A nanobody against the HPr phosphocarrier protein of Entomospira

Target, an HPr family phosphocarrier protein: MVHEKVTIIDPIGLHARPTSILVNEAKKYESKMTIRYGEKEASLVAMLKVLALAVAEGAEVEISAEGSDEEDALKGVIAVMKSNNLI

Starting nanobody: QVQLVESGGGLVQAGGSLRLSCAASGFTFPINEMGWYRQAPGKEREFVAAIDVGRGSTYYADSVKGRFTISRDNAKNTVYLQMNSLKPEDTAVYYCAVASPVPGDPGASEVYWGQGTQVTVSS

Predicted complex (target, then binder):
Amino acid sequence: MVHEKVTIIDPIGLHARPTSILVNEAKKYESKMTIRYGEKEASLVAMLKVLALAVAEGAEVEISAEGSDEEDALKGVIAVMKSNNLI
Amino acid sequence: QVQLVESGGGLVQAGGSLRLSCAASGFTFPINEMGWYRQAPGKEREFVAAIDVGRGSTYYADSVKGRFTISRDNAKNTVYLQMNSLKPEDTAVYYCAVASPVPGDPGASEVYWGQGTQVTVSS
Repeated sequence: MVHEKVTIIDPIGLHARPTSILVNEAKKYESKMTIRYGEKEASLVAMLKVLALAVAEGAEVEISAEGSDEEDALKGVIAVMKSNNLI
Repeated sequence: QVQLVESGGGLVQAGGSLRLSCAASGFTFPINEMGWYRQAPGKEREFVAAIDVGRGSTYYADSVKGRFTISRDNAKNTVYLQMNSLKPEDTAVYYCAVASPVPGDPGASEVYWGQGTQVTVSS
């Protein structure tokens, strides 16, 4: 398992559009990916559950990947977050 | 044009069961995910369950796990929520939610909401 903590800088947080972009990237990999916000967590391929975390601007979240392509999965999702100014 | 039609709500005694349905129509792109949220009076809307259309994977809130089952009809854009062992705490308006790509920006999705169906669980 690999993981990385990031801080959300999008002024609205993880609203529908950025969440869908993350979900679409996560779906490219075989690894099981999760996002954790405090004591809550969701599969990164479950858009409706990720939205329910209500991740706001300035929130610290942890992205995790576990599987055969876990390193590529984590790198890919982090890169998408950076390129869309989410972090 | 987009239409979400919920049904199956009602009044039931604690320990009972209900089955909610949501039929989706009018979407330009294939639906990615369907699910349910609920909102009790004076509370924030909360996630209940979701199903990924392509993979069939299901996801639940901890409070309903083991009691509720989400499923869909593969031949239709219809999602179901089988609610067993109902508790008074499950009393809420249940909203159907659908995630689908935005026309003109297929790399992104929006969430579409139904009008809600009332579920009331009496003790």

The site comprises two helical stretches of the target, one bearing Ala16, Arg17, Ser20, Ile21, Asn24 and Lys27, the other Met47, Leu48, Lys49, Leu51 and Ala52. Strand residue Ser43 and loop residues Val45 and Ala46 complete it. The nanobody gathers Glu33, Tyr37, Phe47, Ala50, Ala97 and Val111 around target Leu48, while CDR3 extends to the first helix. Numbering is sequential along each chain and follows no antibody scheme.

All structures and binding outcomes here are predictions, with no measured affinities behind them. Each step mutates the nanobody and is compared with the current lead, initially the starting sequence.

The first step, Ala97Arg, replaces a CDR3 alanine that rests against target Leu48. The calculation favors the mutation, and it becomes the current lead. Arginine keeps the contact, nanobody Ala99 now meets target Met47, and Val111 leaves Leu48. No salt bridge appears, so the gain may come from the long hydrocarbon stem and a resettled loop.

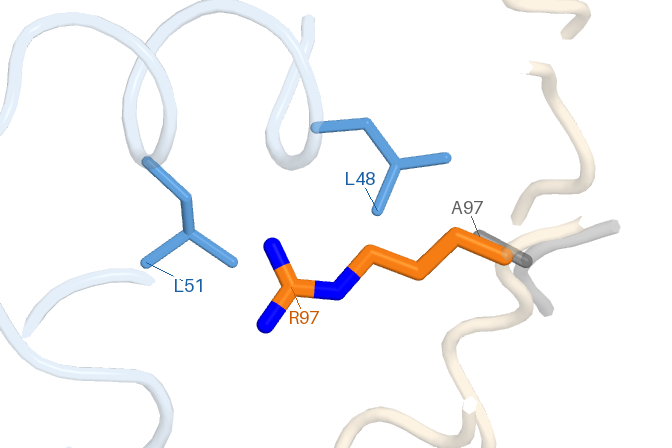
Ala97Arg beside Leu48 and Leu51, with the old side chain gray, the new one orange and target residues blue. Here and below, any dashes link polar atoms that lie close in one sampled model; only those that persist from model to model count as bonds in the text.

Tyr59Arg changes a CDR2 ring that lies against target Ala46. The variant ranks far worse, and no reliable complex is predicted. A flexible cation is probably a poor substitute for a flat ring, especially near the target's Lys49.

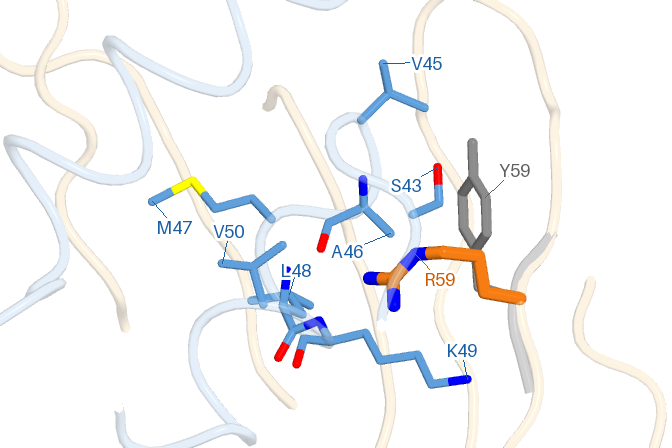
Tyr59Arg overlaid on the lead's pose, with target Ser43 and Val45 through Val50.

Glu110Phe alters a CDR3 glutamate that only grazes target Ala16. Predicted binding is weaker. The phenylalanine finds no lasting partner, and nanobody Ala99 loses Met47. Removing negative charge near target Arg17 may matter, though the glutamate made no salt bridge.

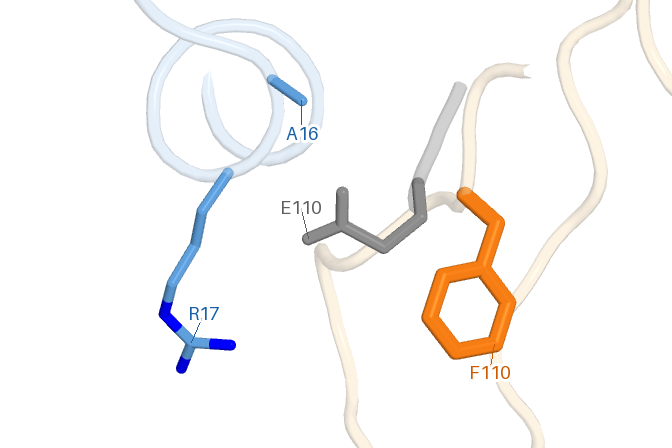
Glu110Phe with target Ala16 and Arg17.

In CDR2, Ala50Trp replaces a methyl group in contact with target Leu48. This is strongly disfavored by the calculation, which finds no dependable binding arrangement. The indole likely takes up space that Leu48 needs.

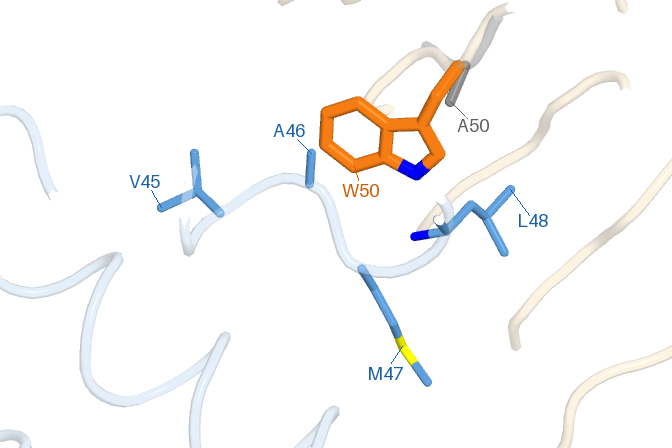
Ala50Trp overlaid on the lead's pose, with target Val45 through Leu48.

Ser109Gly removes a CDR3 side chain that touches target Met47, at a residue whose backbone hydrogen-bonds to target Ser20. The modelled interface deteriorates. The hydrogen bond survives but the Met47 contact does not, suggesting that even this small side chain supplies useful packing.

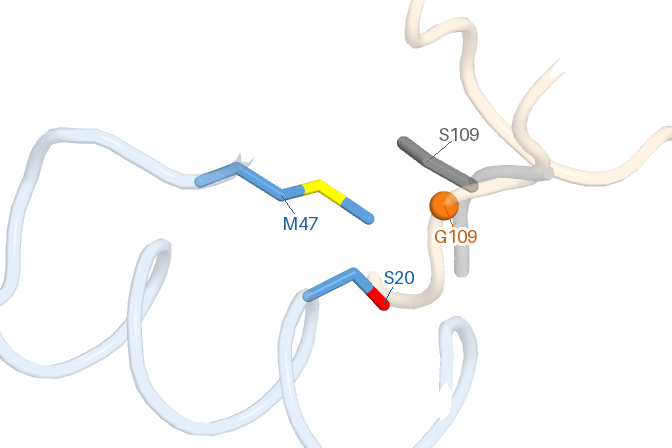
Ser109Gly with target Ser20 and Met47.

Tyr59Ile puts a branched aliphatic group in place of the ring on target Ala46. It underperforms by a wide margin in silico. Isoleucine touches Ala46 and Lys49, nanobody Tyr37 gains a hydrogen bond to the Ala52 backbone, and Val111 reaches Met47 and Leu48. However, the backbone hydrogen bond from nanobody Tyr60 to Lys49 disappears, as does the Ala99 contact with Met47. The nanobody seems to sit differently, and the added contacts do not compensate.

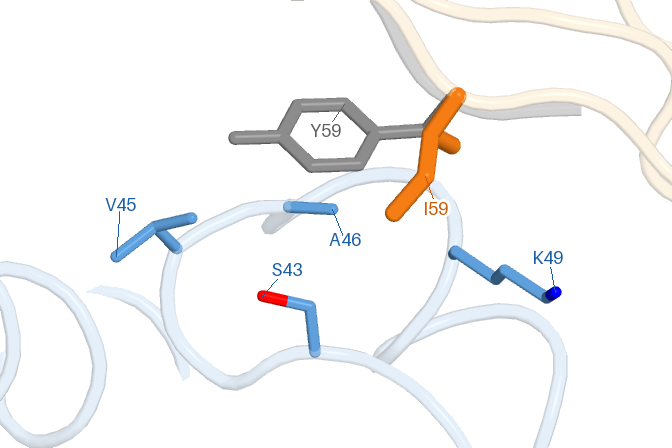
Tyr59Ile with target Ser43, Val45, Ala46 and Lys49.

Arg55Ile changes a CDR2 residue that merely brushes target Lys27 and Val45 in the current lead. The design ranks much worse and yields no trustworthy pose. Such faint contacts do not explain the result; an effect on the shape of CDR2 is possible.

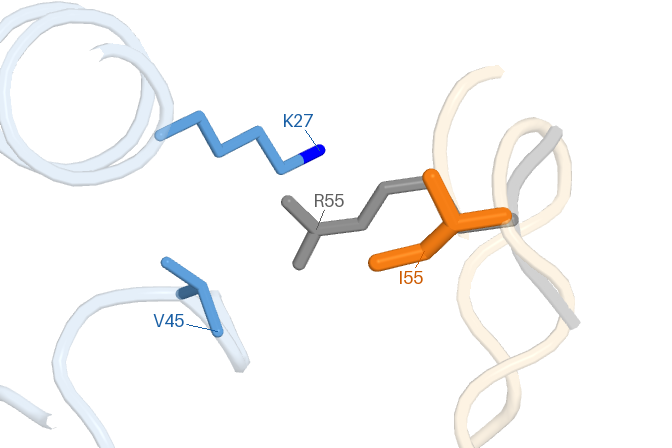
Arg55Ile overlaid on the lead's pose, with target Lys27 and Val45.

Ala108Leu enlarges a CDR3 residue lying against target Arg17. Predicted binding is stronger, and the current lead now carries Ala97Arg + Ala108Leu. The leucine contacts target Ile21 instead, while nanobody Asp105 gives up its salt bridge to Arg17. Covering a hydrophobic side chain on the helix plausibly outweighs an ion pair that must compete with water.

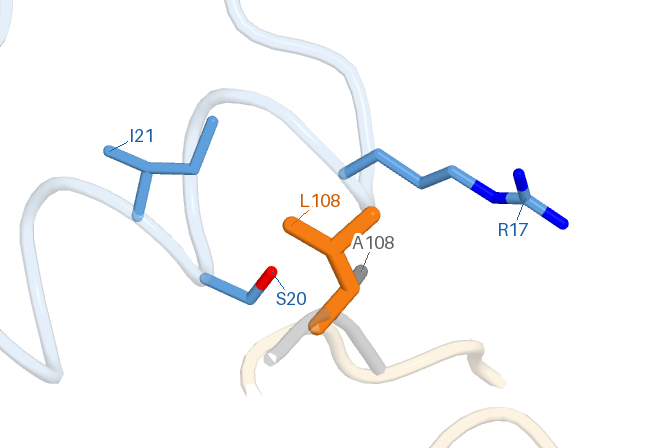
Ala108Leu with target Arg17, Ser20 and Ile21.

Tyr59Leu replaces the tyrosine, which now touches both Ser43 and Ala46 of the target. The calculation heavily disfavors it and cannot place the nanobody with confidence. Together with the isoleucine result, this suggests that hydrophobicity alone cannot replace tyrosine's shape or hydroxyl.

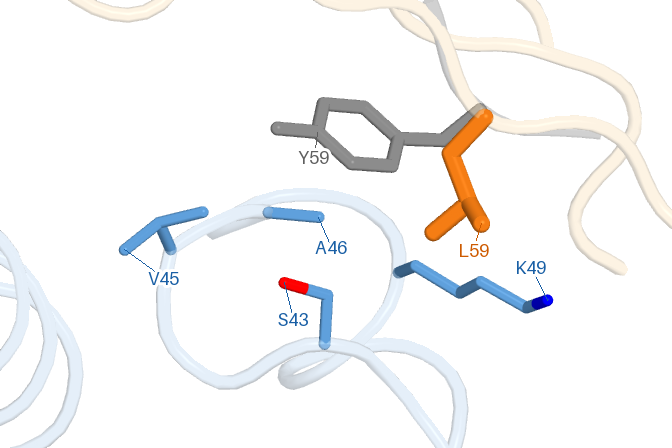
Tyr59Leu overlaid on the lead's pose, with target Ser43, Val45, Ala46 and Lys49.

Glu110Ile substitutes for a glutamate in marginal contact with target Ala16 and Arg17. The variant ranks worse. Isoleucine makes no persistent contact, and nanobody Val111 slips off Ala16. As with phenylalanine, a nonpolar group seems to gain nothing here while unsettling CDR3.

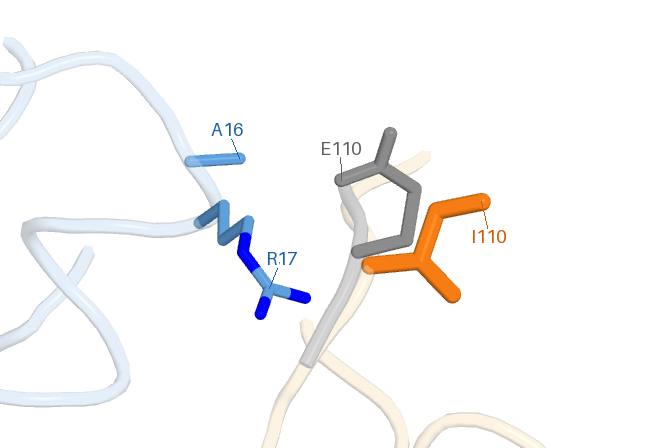
Glu110Ile with target Ala16 and Arg17.

Ala50Leu adds three carbons to the alanine beside target Leu48. It falls far below the current lead in silico, with no credible docked structure. Leucine and tryptophan faring alike points to a tight limit on size.

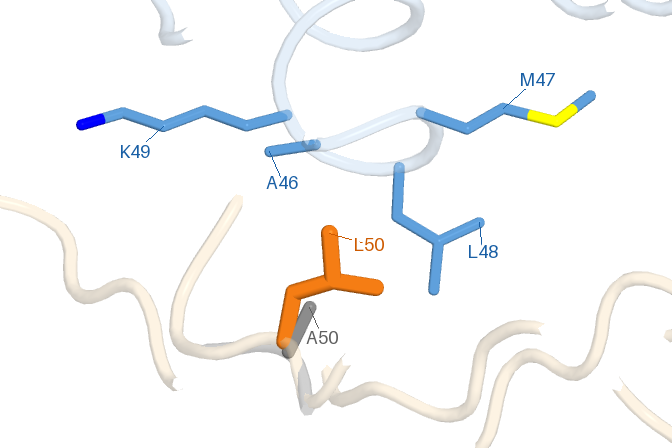
Ala50Leu overlaid on the lead's pose, with target Ala46 through Lys49.

Ser109Thr adds a methyl group to the serine that engages target Ser20 and Met47. The modelled interface deteriorates sharply. Threonine retains Met47 but loses the backbone hydrogen bond to Ser20, and nanobody Val111 leaves Ala16. Branching next to the backbone probably displaces the loop. Glycine kept that bond and cost less.

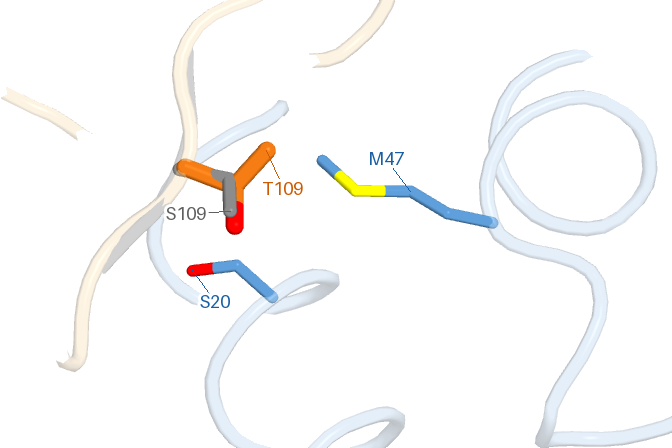
Ser109Thr with target Ser20 and Met47.

Tyr59Asp exchanges the ring over target Ser43 and Ala46 for a short acid. Predicted binding is weaker, though the drop is smaller than with the earlier replacements here. Aspartate contacts target Lys49 and forms a salt bridge with it, but Ser43 and Ala46 are released, and nanobody Val111 loses Ala16. The charge pair appears to repay only part of what the ring provided.

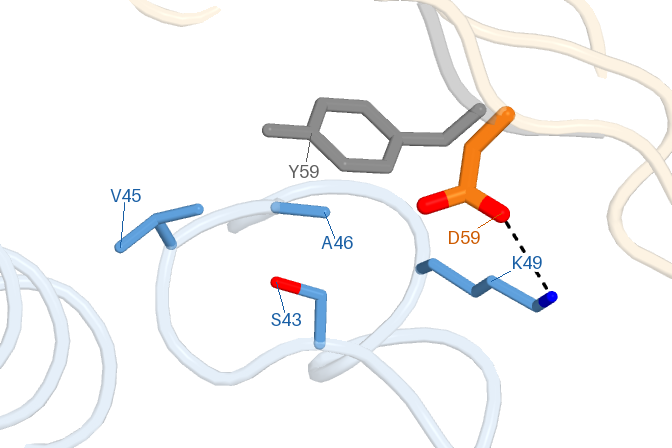
Tyr59Asp with target Ser43, Val45, Ala46 and Lys49.

Arg97His changes the arginine lying against target Leu48. The calculation strongly disfavors it, and the binding pose becomes uncertain. Since both alanine and arginine are accommodated, the difficulty may be a rigid, polar ring close to the backbone.

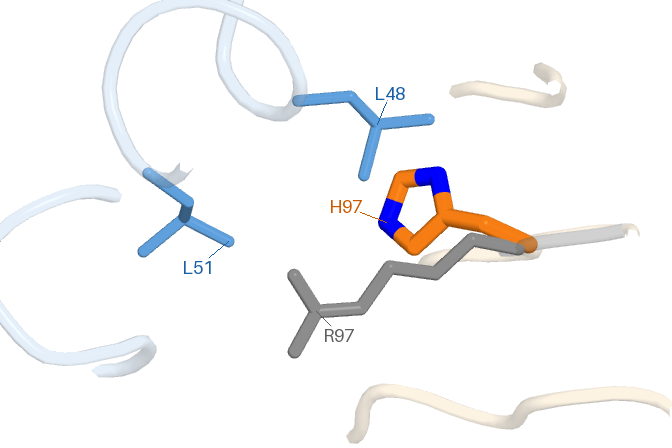
Arg97His overlaid on the lead's pose, with target Leu48 and Leu51.

Glu33Tyr replaces a CDR1 glutamate that contacts target Ala46, Met47 and Leu48 and hydrogen-bonds to the backbone of the latter two. It ranks far worse, and no convincing complex emerges. A carboxylate suits the free backbone NH groups at the start of a helix, and a bulky phenol is unlikely to cap them as well.

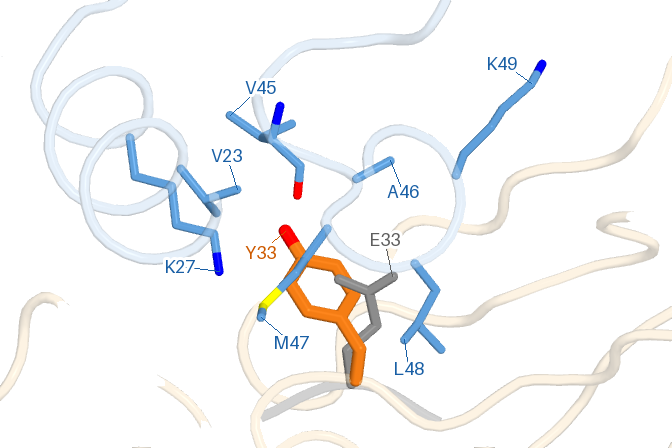
Glu33Tyr overlaid on the lead's pose, with target Val23, Lys27 and Val45 through Lys49.

Val111Phe enlarges a CDR3 valine that touches target Ala16 and Leu51. The variant greatly underperforms in silico. The ring keeps both contacts and adds Met47 and Leu48, but nanobody Glu33 loses Ala46. The extra bulk may push the helix away from its seat against Glu33.

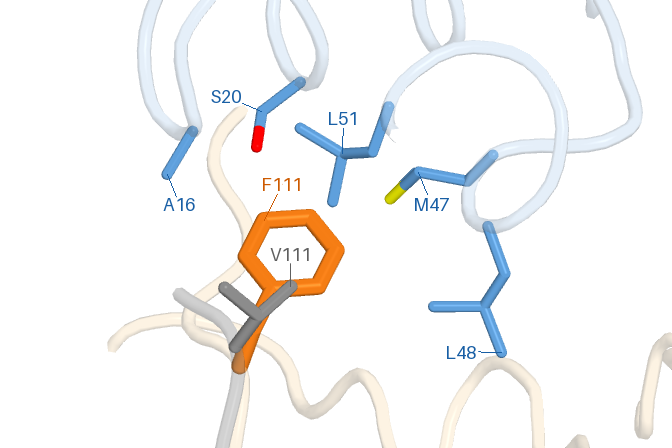
Val111Phe with target Ala16, Ser20, Met47, Leu48 and Leu51.

The best design overall is Ala97Arg + Ala108Leu, which ranks far better than the starting nanobody and has a confidently predicted interface.

Final nanobody: QVQLVESGGGLVQAGGSLRLSCAASGFTFPINEMGWYRQAPGKEREFVAAIDVGRGSTYYADSVKGRFTISRDNAKNTVYLQMNSLKPEDTAVYYCRVASPVPGDPGLSEVYWGQGTQVTVSS

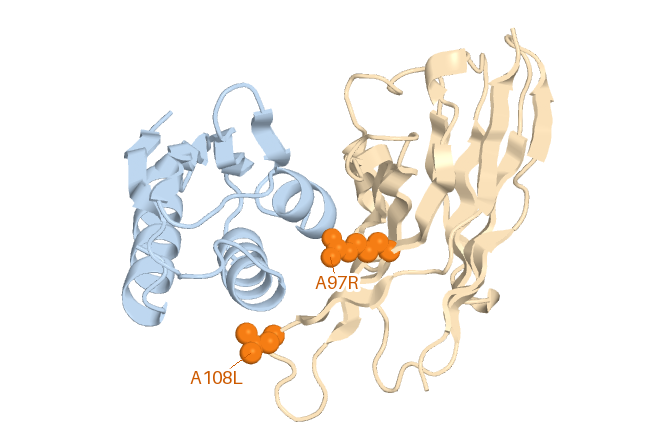
The final complex, with the target pale blue, the nanobody pale orange and the mutated side chains as orange spheres.

The predictions favor a binder that fits closely around target Leu48. On this nanobody, that means Glu33 to hydrogen-bond with the Met47 and Leu48 backbone, a small Ala50, and a long, flexible Arg97. Tyr59 is preferred over all four alternatives tried against target Ser43 and Ala46. Along CDR3, the calculations favor Leu108 on target Ile21, Ser109 against Ser20 and Met47, and a compact Val111 on Ala16 and Leu51. Nanobody Tyr37 and Phe47 also surround Leu48, Asp52 pairs with target Lys27, and the backbones of Tyr60 and Gly107 bond to Lys49 and Asn24, although none of these five positions was varied.

The predictions argue against added bulk at nanobody positions 33, 50 and 111, histidine at 97, and branching or loss of the side chain at 109. They also disfavor the hydrophobic replacements tried for Arg55 and Glu110, even though those residues hardly reach the target.